Binding a Sphingomonas response regulator

The surface this minibinder covers consists of one helix face and the neighbouring loops of a response regulator from an unclassified Sphingomonas. The binder has 66 residues and three helices. All structures and binding verdicts here come from computed models of the interface, and none has been tested by experiment.

Target sequence: MHALIIENQFLIATHVEDCLRDLRYKSFDVVETQEASIAAAEEHCPDLITADHKLALGTGVDAIHAICADRNIPFVLITCYPKEVERELPDAKILAKPISSDALSDAVREAVAAVGKTSGSQHADI

Starting binder, the first parent sequence: SSHKSPREIAKEGYKRYANSEKFRKMFIEVAEEKGYGDIAFNVYTDKQLRQFVEVYDETKRRLGLN

Computed backbone of the complex, before any changes:
């Protein structure tokens, strides 16, 4: 399984990657901007997206909207400001920083399960 | 080991910070005492990486960890 990690801080990206390896993700793209995330998803469609909301250029919410416009990919948002993101994506799985390994594992399982239950596609705030 | 890079040390430190409330509370206290603020969320430069490692090493020392 392939994961796309959208995060501009290498310590956080590495932590997320290590947690996802324990969840049997073995292939990764790590990108730091909204534009790079879109390009990476076009080259190798991910089975999971984890995204920081605040990026060096753009936002994780906007990246997810662009990538998932016509694809049903499970995603987890990671933020210092979860209440602000909840207003934009009320049905999204949102984690507050700092991210424990257990909280990330639970969020990924929930996001994957939610995609399996929807009859259509999971759109970021459709 | 004979040598760990600052990046390897910091990766270990972030994992402890993320997964242990006790470690995280001490880490925050040490960071404030050193004047480094929210260093766990602000590691972009080599200087900030060294500051993170400094806080991590002191936190381990105060908690009696290796």

What do A18Y and N19H do in the binder's first helix, where Ala18 rests against target His15 and Asn19 hydrogen-bonds to target Ser101? The candidate is predicted to bind far worse. It has no reliable docked position, perhaps because tyrosine crowds the site or histidine cannot keep the hydrogen bonds.

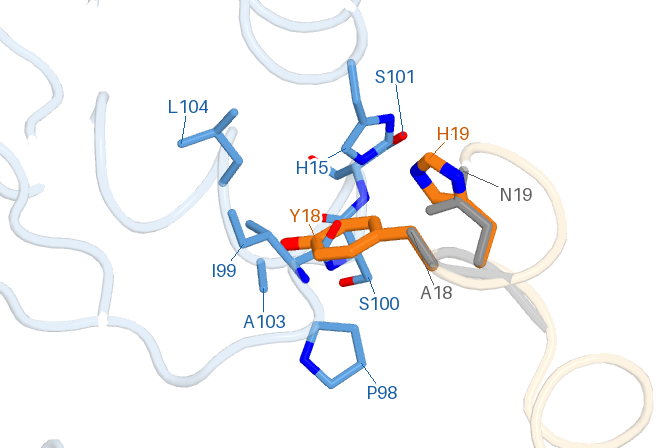
A18Y and N19H overlaid on the parent pose near target His15 and Ser101, with old side chains gray, new ones orange and target residues blue. Dashes in these pictures mark polar contacts in a single prediction; a bond that most other predictions lack is treated as absent in the text.

How does A18Y fare alone, replacing only the methyl group beside target His15? Predicted binding is again far worse, with no settled placement. Tyrosine is enough to cause the loss, probably through its bulk.

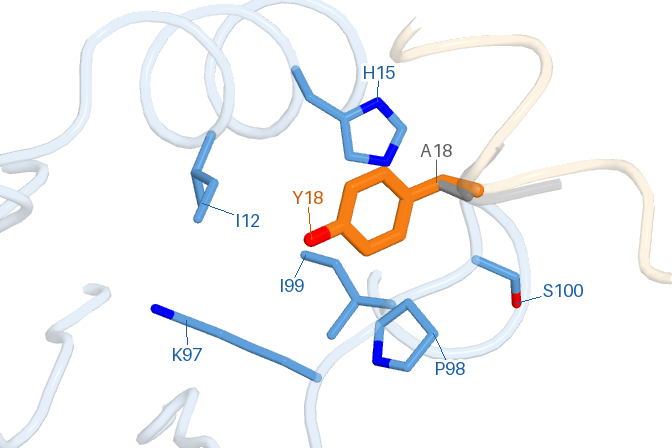
A18Y beside target His15, Pro98 and Ile99.

Binder Phe41 touches target Lys97 and makes a backbone hydrogen bond to target Gln9, while binder Asp57 has no lasting contact. What follows from F41P with D57Y? Predicted binding is about the same. Proline keeps the hydrogen bond but loses the packing, and Tyr57 finds no steady partner, suggesting that the Phe41 ring is dispensable here.

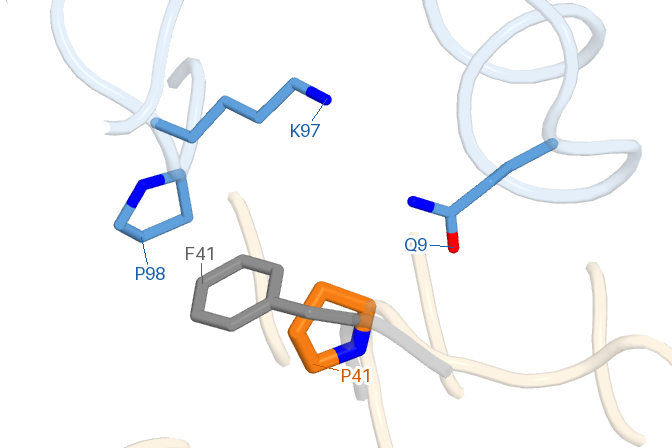
F41P near target Gln9, Lys97 and Pro98.

Does L49I matter in the binder's third helix, where Leu49 leans on target Phe10? The prediction hardly moves. Isoleucine, similarly sized and hydrophobic, meets the same ring.

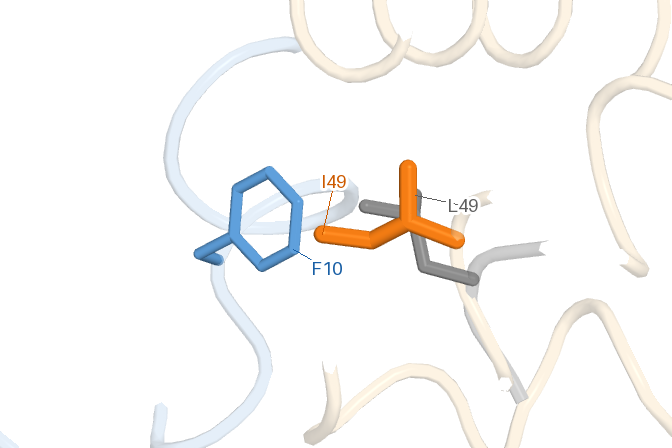
L49I beside target Phe10.

Binder Lys11 lies against target Thr14, and binder Lys15 grazes target His15. What do K11L and K15R bring? The candidate is expected to bind about as well as its parent. The new leucine touches target Leu11 and Thr14 while the arginine stays peripheral, so the extra packing brings no evident benefit.

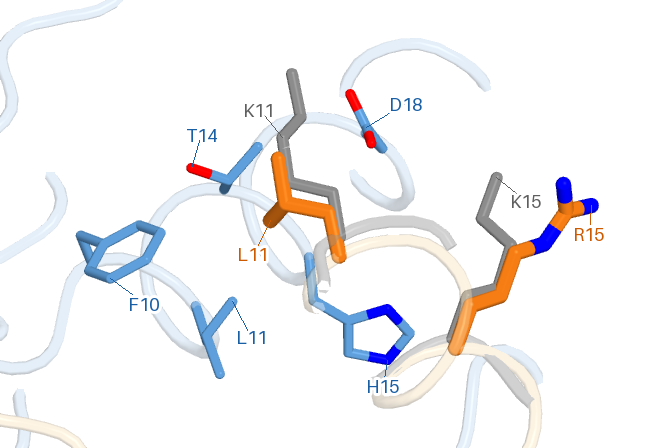
K11L and K15R near target Leu11, Thr14 and His15.

What happens when Y44A removes a binder loop ring that rests on target Gln9? This candidate is predicted to bind better and becomes the parent sequence. Ala44 has no steady contact, but binder Phe41 gains packing against Gln9 and a backbone hydrogen bond with target Phe10, which binder Lys11 now also touches. Removing the ring may let the loop settle closer.

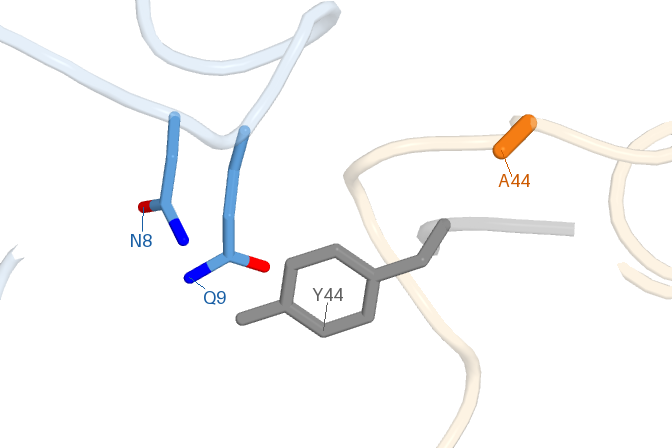
Y44A near target Asn8 and Gln9.

Binder Leu49 now lacks a steady contact, so how does L49I fare in this setting? It is predicted to bind worse. Ile49 reaches target Phe10, but binder Phe41 loses its backbone hydrogen bonds with target Phe10 and Leu11, which may outweigh the added packing.

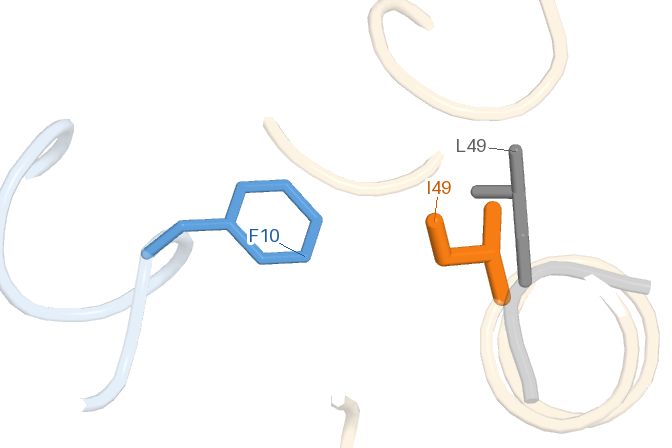
L49I next to target Phe10.

Binder Ala10 sits against target Leu11, and binder Ala18 against target His15. What comes of A10G with A18V? Modelled binding is far worse. Gly10 only brushes Leu11, Val18 still meets His15, and the binder shifts, losing its Asn19 hydrogen bonds to target Ser101. That lost anchor plausibly contributes.

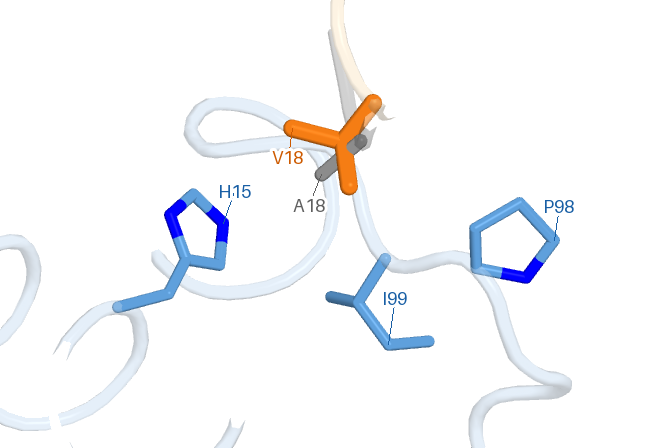
A18V near target His15, Pro98 and Ile99.

What if A18V, at the alanine facing target His15, is instead paired with L49I, at the disengaged leucine? The pair is predicted to bind far worse. Val18 retains His15 and Ile49 skims target Phe10, while binder Phe41 loses the same backbone bonds as with L49I alone, again suggesting a disturbed loop.

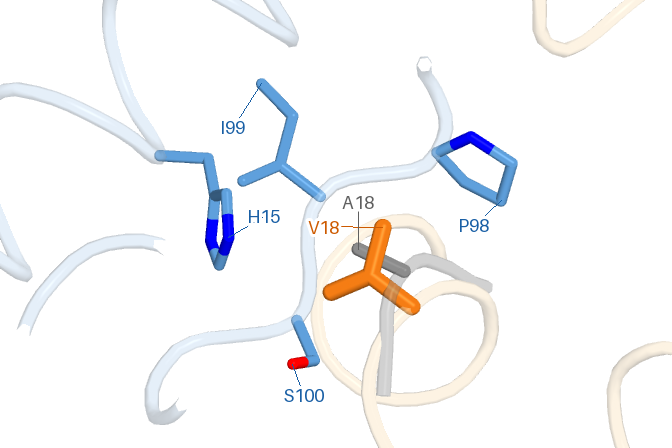
A18V beside target His15, Ile99 and Ser100.

And what does A18V do by itself at the contact with target His15? The candidate is predicted to bind worse. Valine adds target Ile99 and Ser100 to that contact, but binder Phe41 leaves target Ile12. A fuller fit at the helix may compromise the loop.

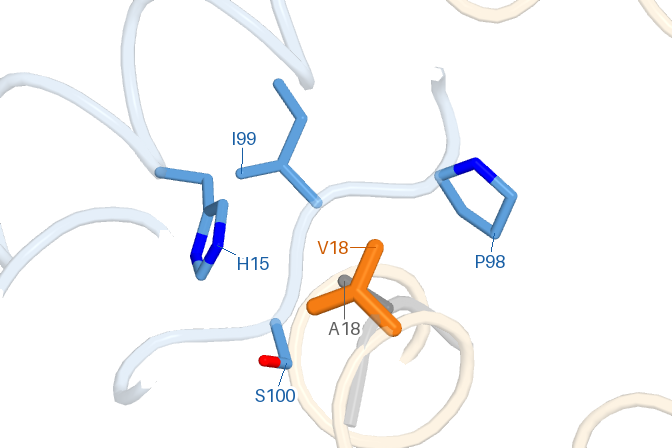
A18V among target His15, Pro98, Ile99 and Ser100.

How do A10G and L49I combine, one removing a methyl group against target Leu11 and the other reshaping a leucine with no steady contact? Together they are predicted to bind better, giving a new parent sequence. Gly10 scarcely meets Leu11, while Ile49 covers both target Phe10 and Leu11. Binder Val43 takes over their backbone hydrogen bonds from Phe41 and adds one to target Gln9. Glycine may make room for this arrangement, since L49I alone does not help.

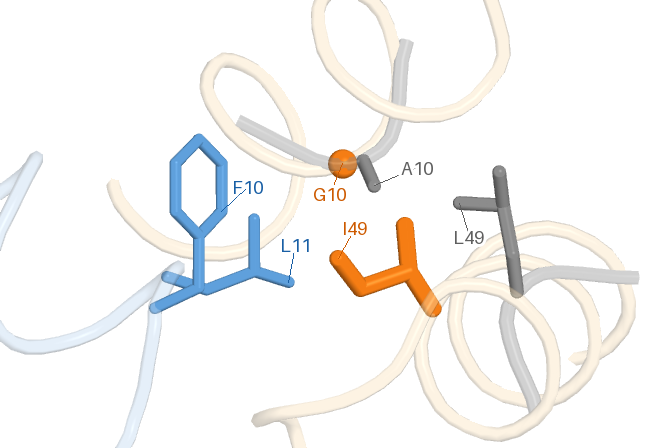
A10G and L49I near target Phe10 and Leu11.

Binder Lys11 now lightly touches target Leu11 and Thr14, while binder Tyr14 lies across target Leu11, Ile12 and His15. What is the effect of K11F with Y14F? Predicted binding is essentially unchanged. Phe11 meets target Thr14 and Asp18, and binder Lys15 gains a salt bridge to that aspartate. Phe14 keeps the tyrosine's partners, so the hydroxyl appears unnecessary.

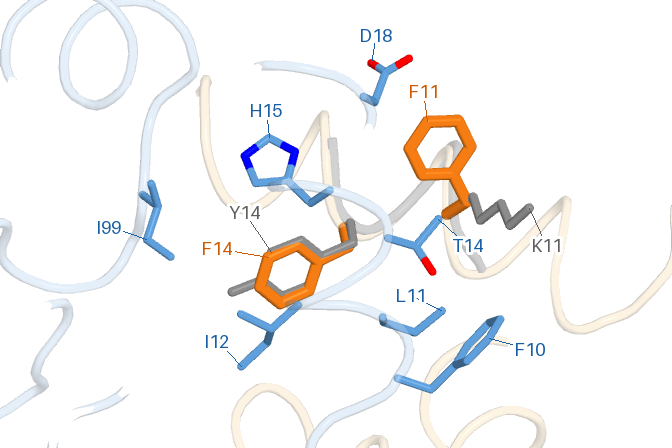
K11F and Y14F near target Leu11, Thr14, His15 and Asp18.

Binder Arg7 and Ile49 both contact target Phe10, with Ile49 also on target Leu11. Where do R7S and I49R lead? The candidate is predicted to bind far worse and cannot be placed reliably. Serine may be too short, or arginine's charge may suit the hydrophobic patch poorly; neither substitution is tested alone.

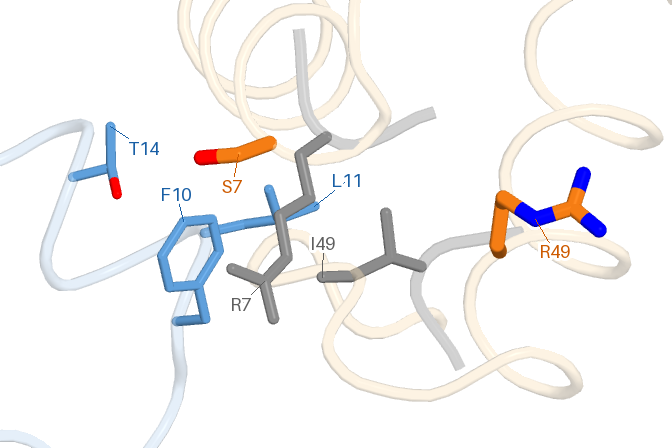
R7S and I49R overlaid on the parent pose near target Phe10 and Leu11.

What does V43F do to the binder valine that nestles against target Leu11 and Ile12 and hydrogen-bonds through its backbone? Expected binding is far worse. Phenylalanine keeps the packing and the bond to target Gln9, but loses the backbone bonds to target Phe10 and Leu11. The ring probably holds the two backbones apart.

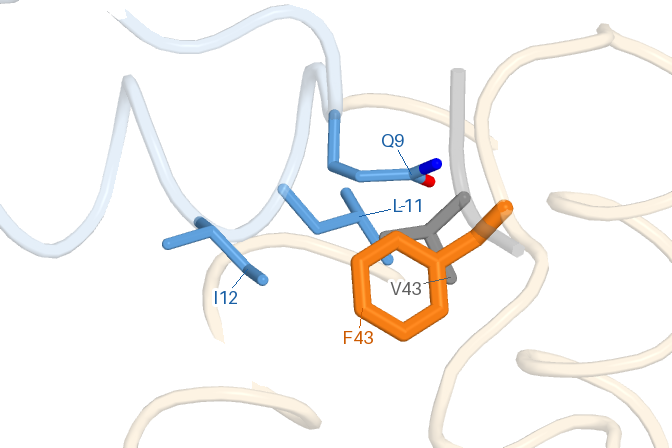
V43F beside target Gln9, Leu11 and Ile12.

Binder Ala40 only grazes target Ile12, so does A40D make a difference? It is predicted to bind far worse, and no dependable pose emerges. The slight original contact does not explain this, though a charge here might upset the loop.

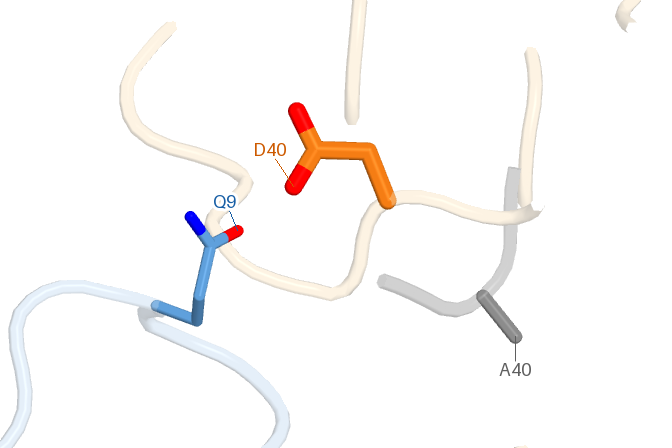
A40D overlaid on the parent pose near target Gln9.

What about K11F with K15Y, replacing one lysine that brushes target Leu11 and Thr14 and another that brushes target His15? Predicted binding is far worse, with the binder's placement uncertain. Because K11F is tolerated alongside Y14F, suspicion falls on Tyr15 or on losing both lysines together.

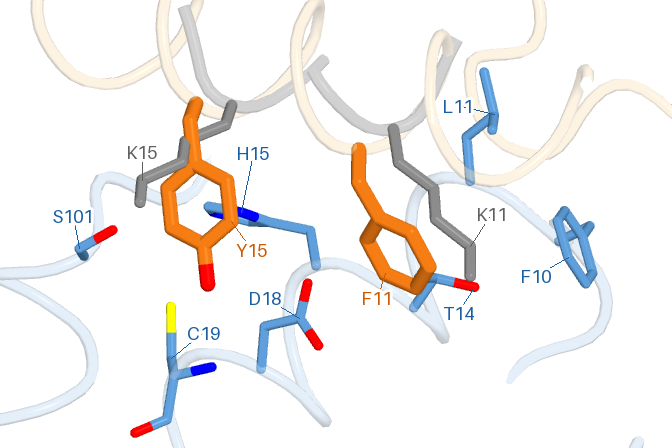
K11F and K15Y overlaid on the parent pose near target Thr14, His15 and Asp18.

Y14Q replaces the ring spanning target Leu11, Ile12 and His15, and K15L the lysine at the edge of His15. How does this pair fare? It is predicted to bind far worse and yields no trustworthy pose. Lost aromatic packing is a likely cause, although K15L may contribute.

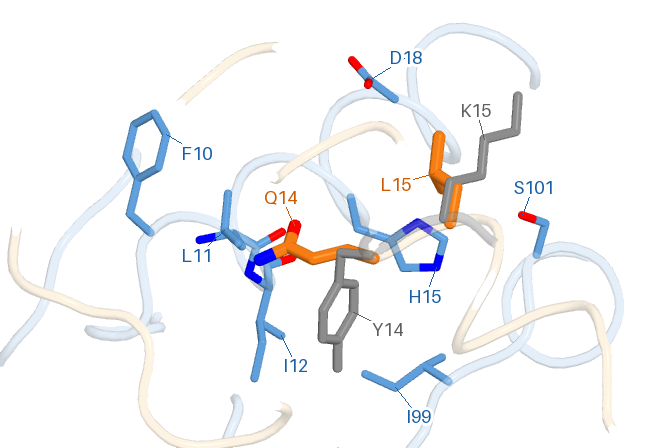
Y14Q and K15L overlaid on the parent pose near target Leu11, Ile12 and His15.

Binder Ala18 still touches target His15, and binder Ala44 now contacts target Gln9 through packing and a backbone hydrogen bond. What results from A18V with A44K? The candidate is predicted to bind better, and both substitutions are kept. Val18 spans target His15, Ile99 and Ser100, while Lys44 preserves the Gln9 contacts and forms a salt bridge with target Glu32. Since A18V alone sets back an earlier parent, the charge pair is a plausible source of the gain, though no candidate isolates it.

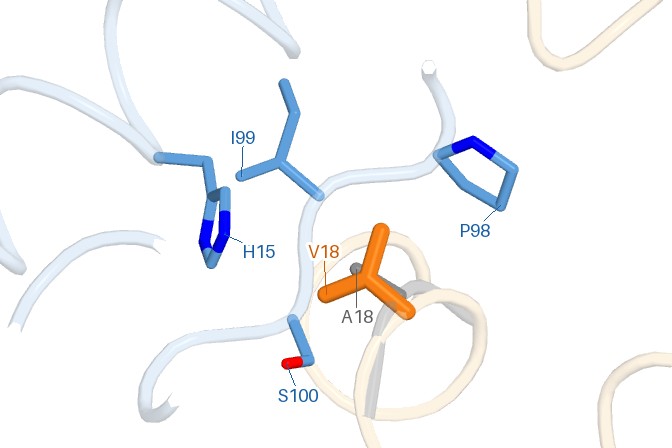
A18V next to target His15, Ile99 and Ser100.

This last candidate is the best overall. It carries A10G, A18V, Y44K and L49I relative to the start and is predicted to bind far better, with a confidently modelled interface.

Final sequence: SSHKSPREIGKEGYKRYVNSEKFRKMFIEVAEEKGYGDIAFNVKTDKQIRQFVEVYDETKRRLGLN

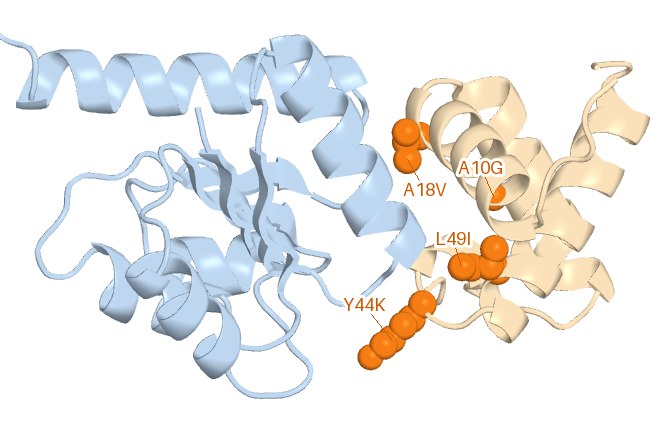
The final complex, with the target pale blue, the binder pale orange and side chains that differ from the start as orange spheres.

The predictions favor a binder that surrounds target Phe10, Leu11 and Ile12 with nonpolar surface, supplied by an aromatic ring at binder position 14, Val43, Ile49, Phe52 and the long side chain of Arg7. Ile49 is favored together with Gly10, and a compact residue at 43 appears to let the loop pair with the target backbone. Around this core, binder Asn19 hydrogen-bonds to target Ser101, binder Lys11 and Lys44 pair with target Asp18 and Glu32, and binder Tyr17 and Phe41 rest on target Pro98 and Lys97, respectively.

The predictions disfavor large rings at binder positions 18 and 43 and aspartate at 40, while valine at 18 depends on context. Less certainly, since the evidence comes from paired substitutions, they discourage glutamine at 14, arginine at 49, shortening Arg7 and removing the positive charge at 15.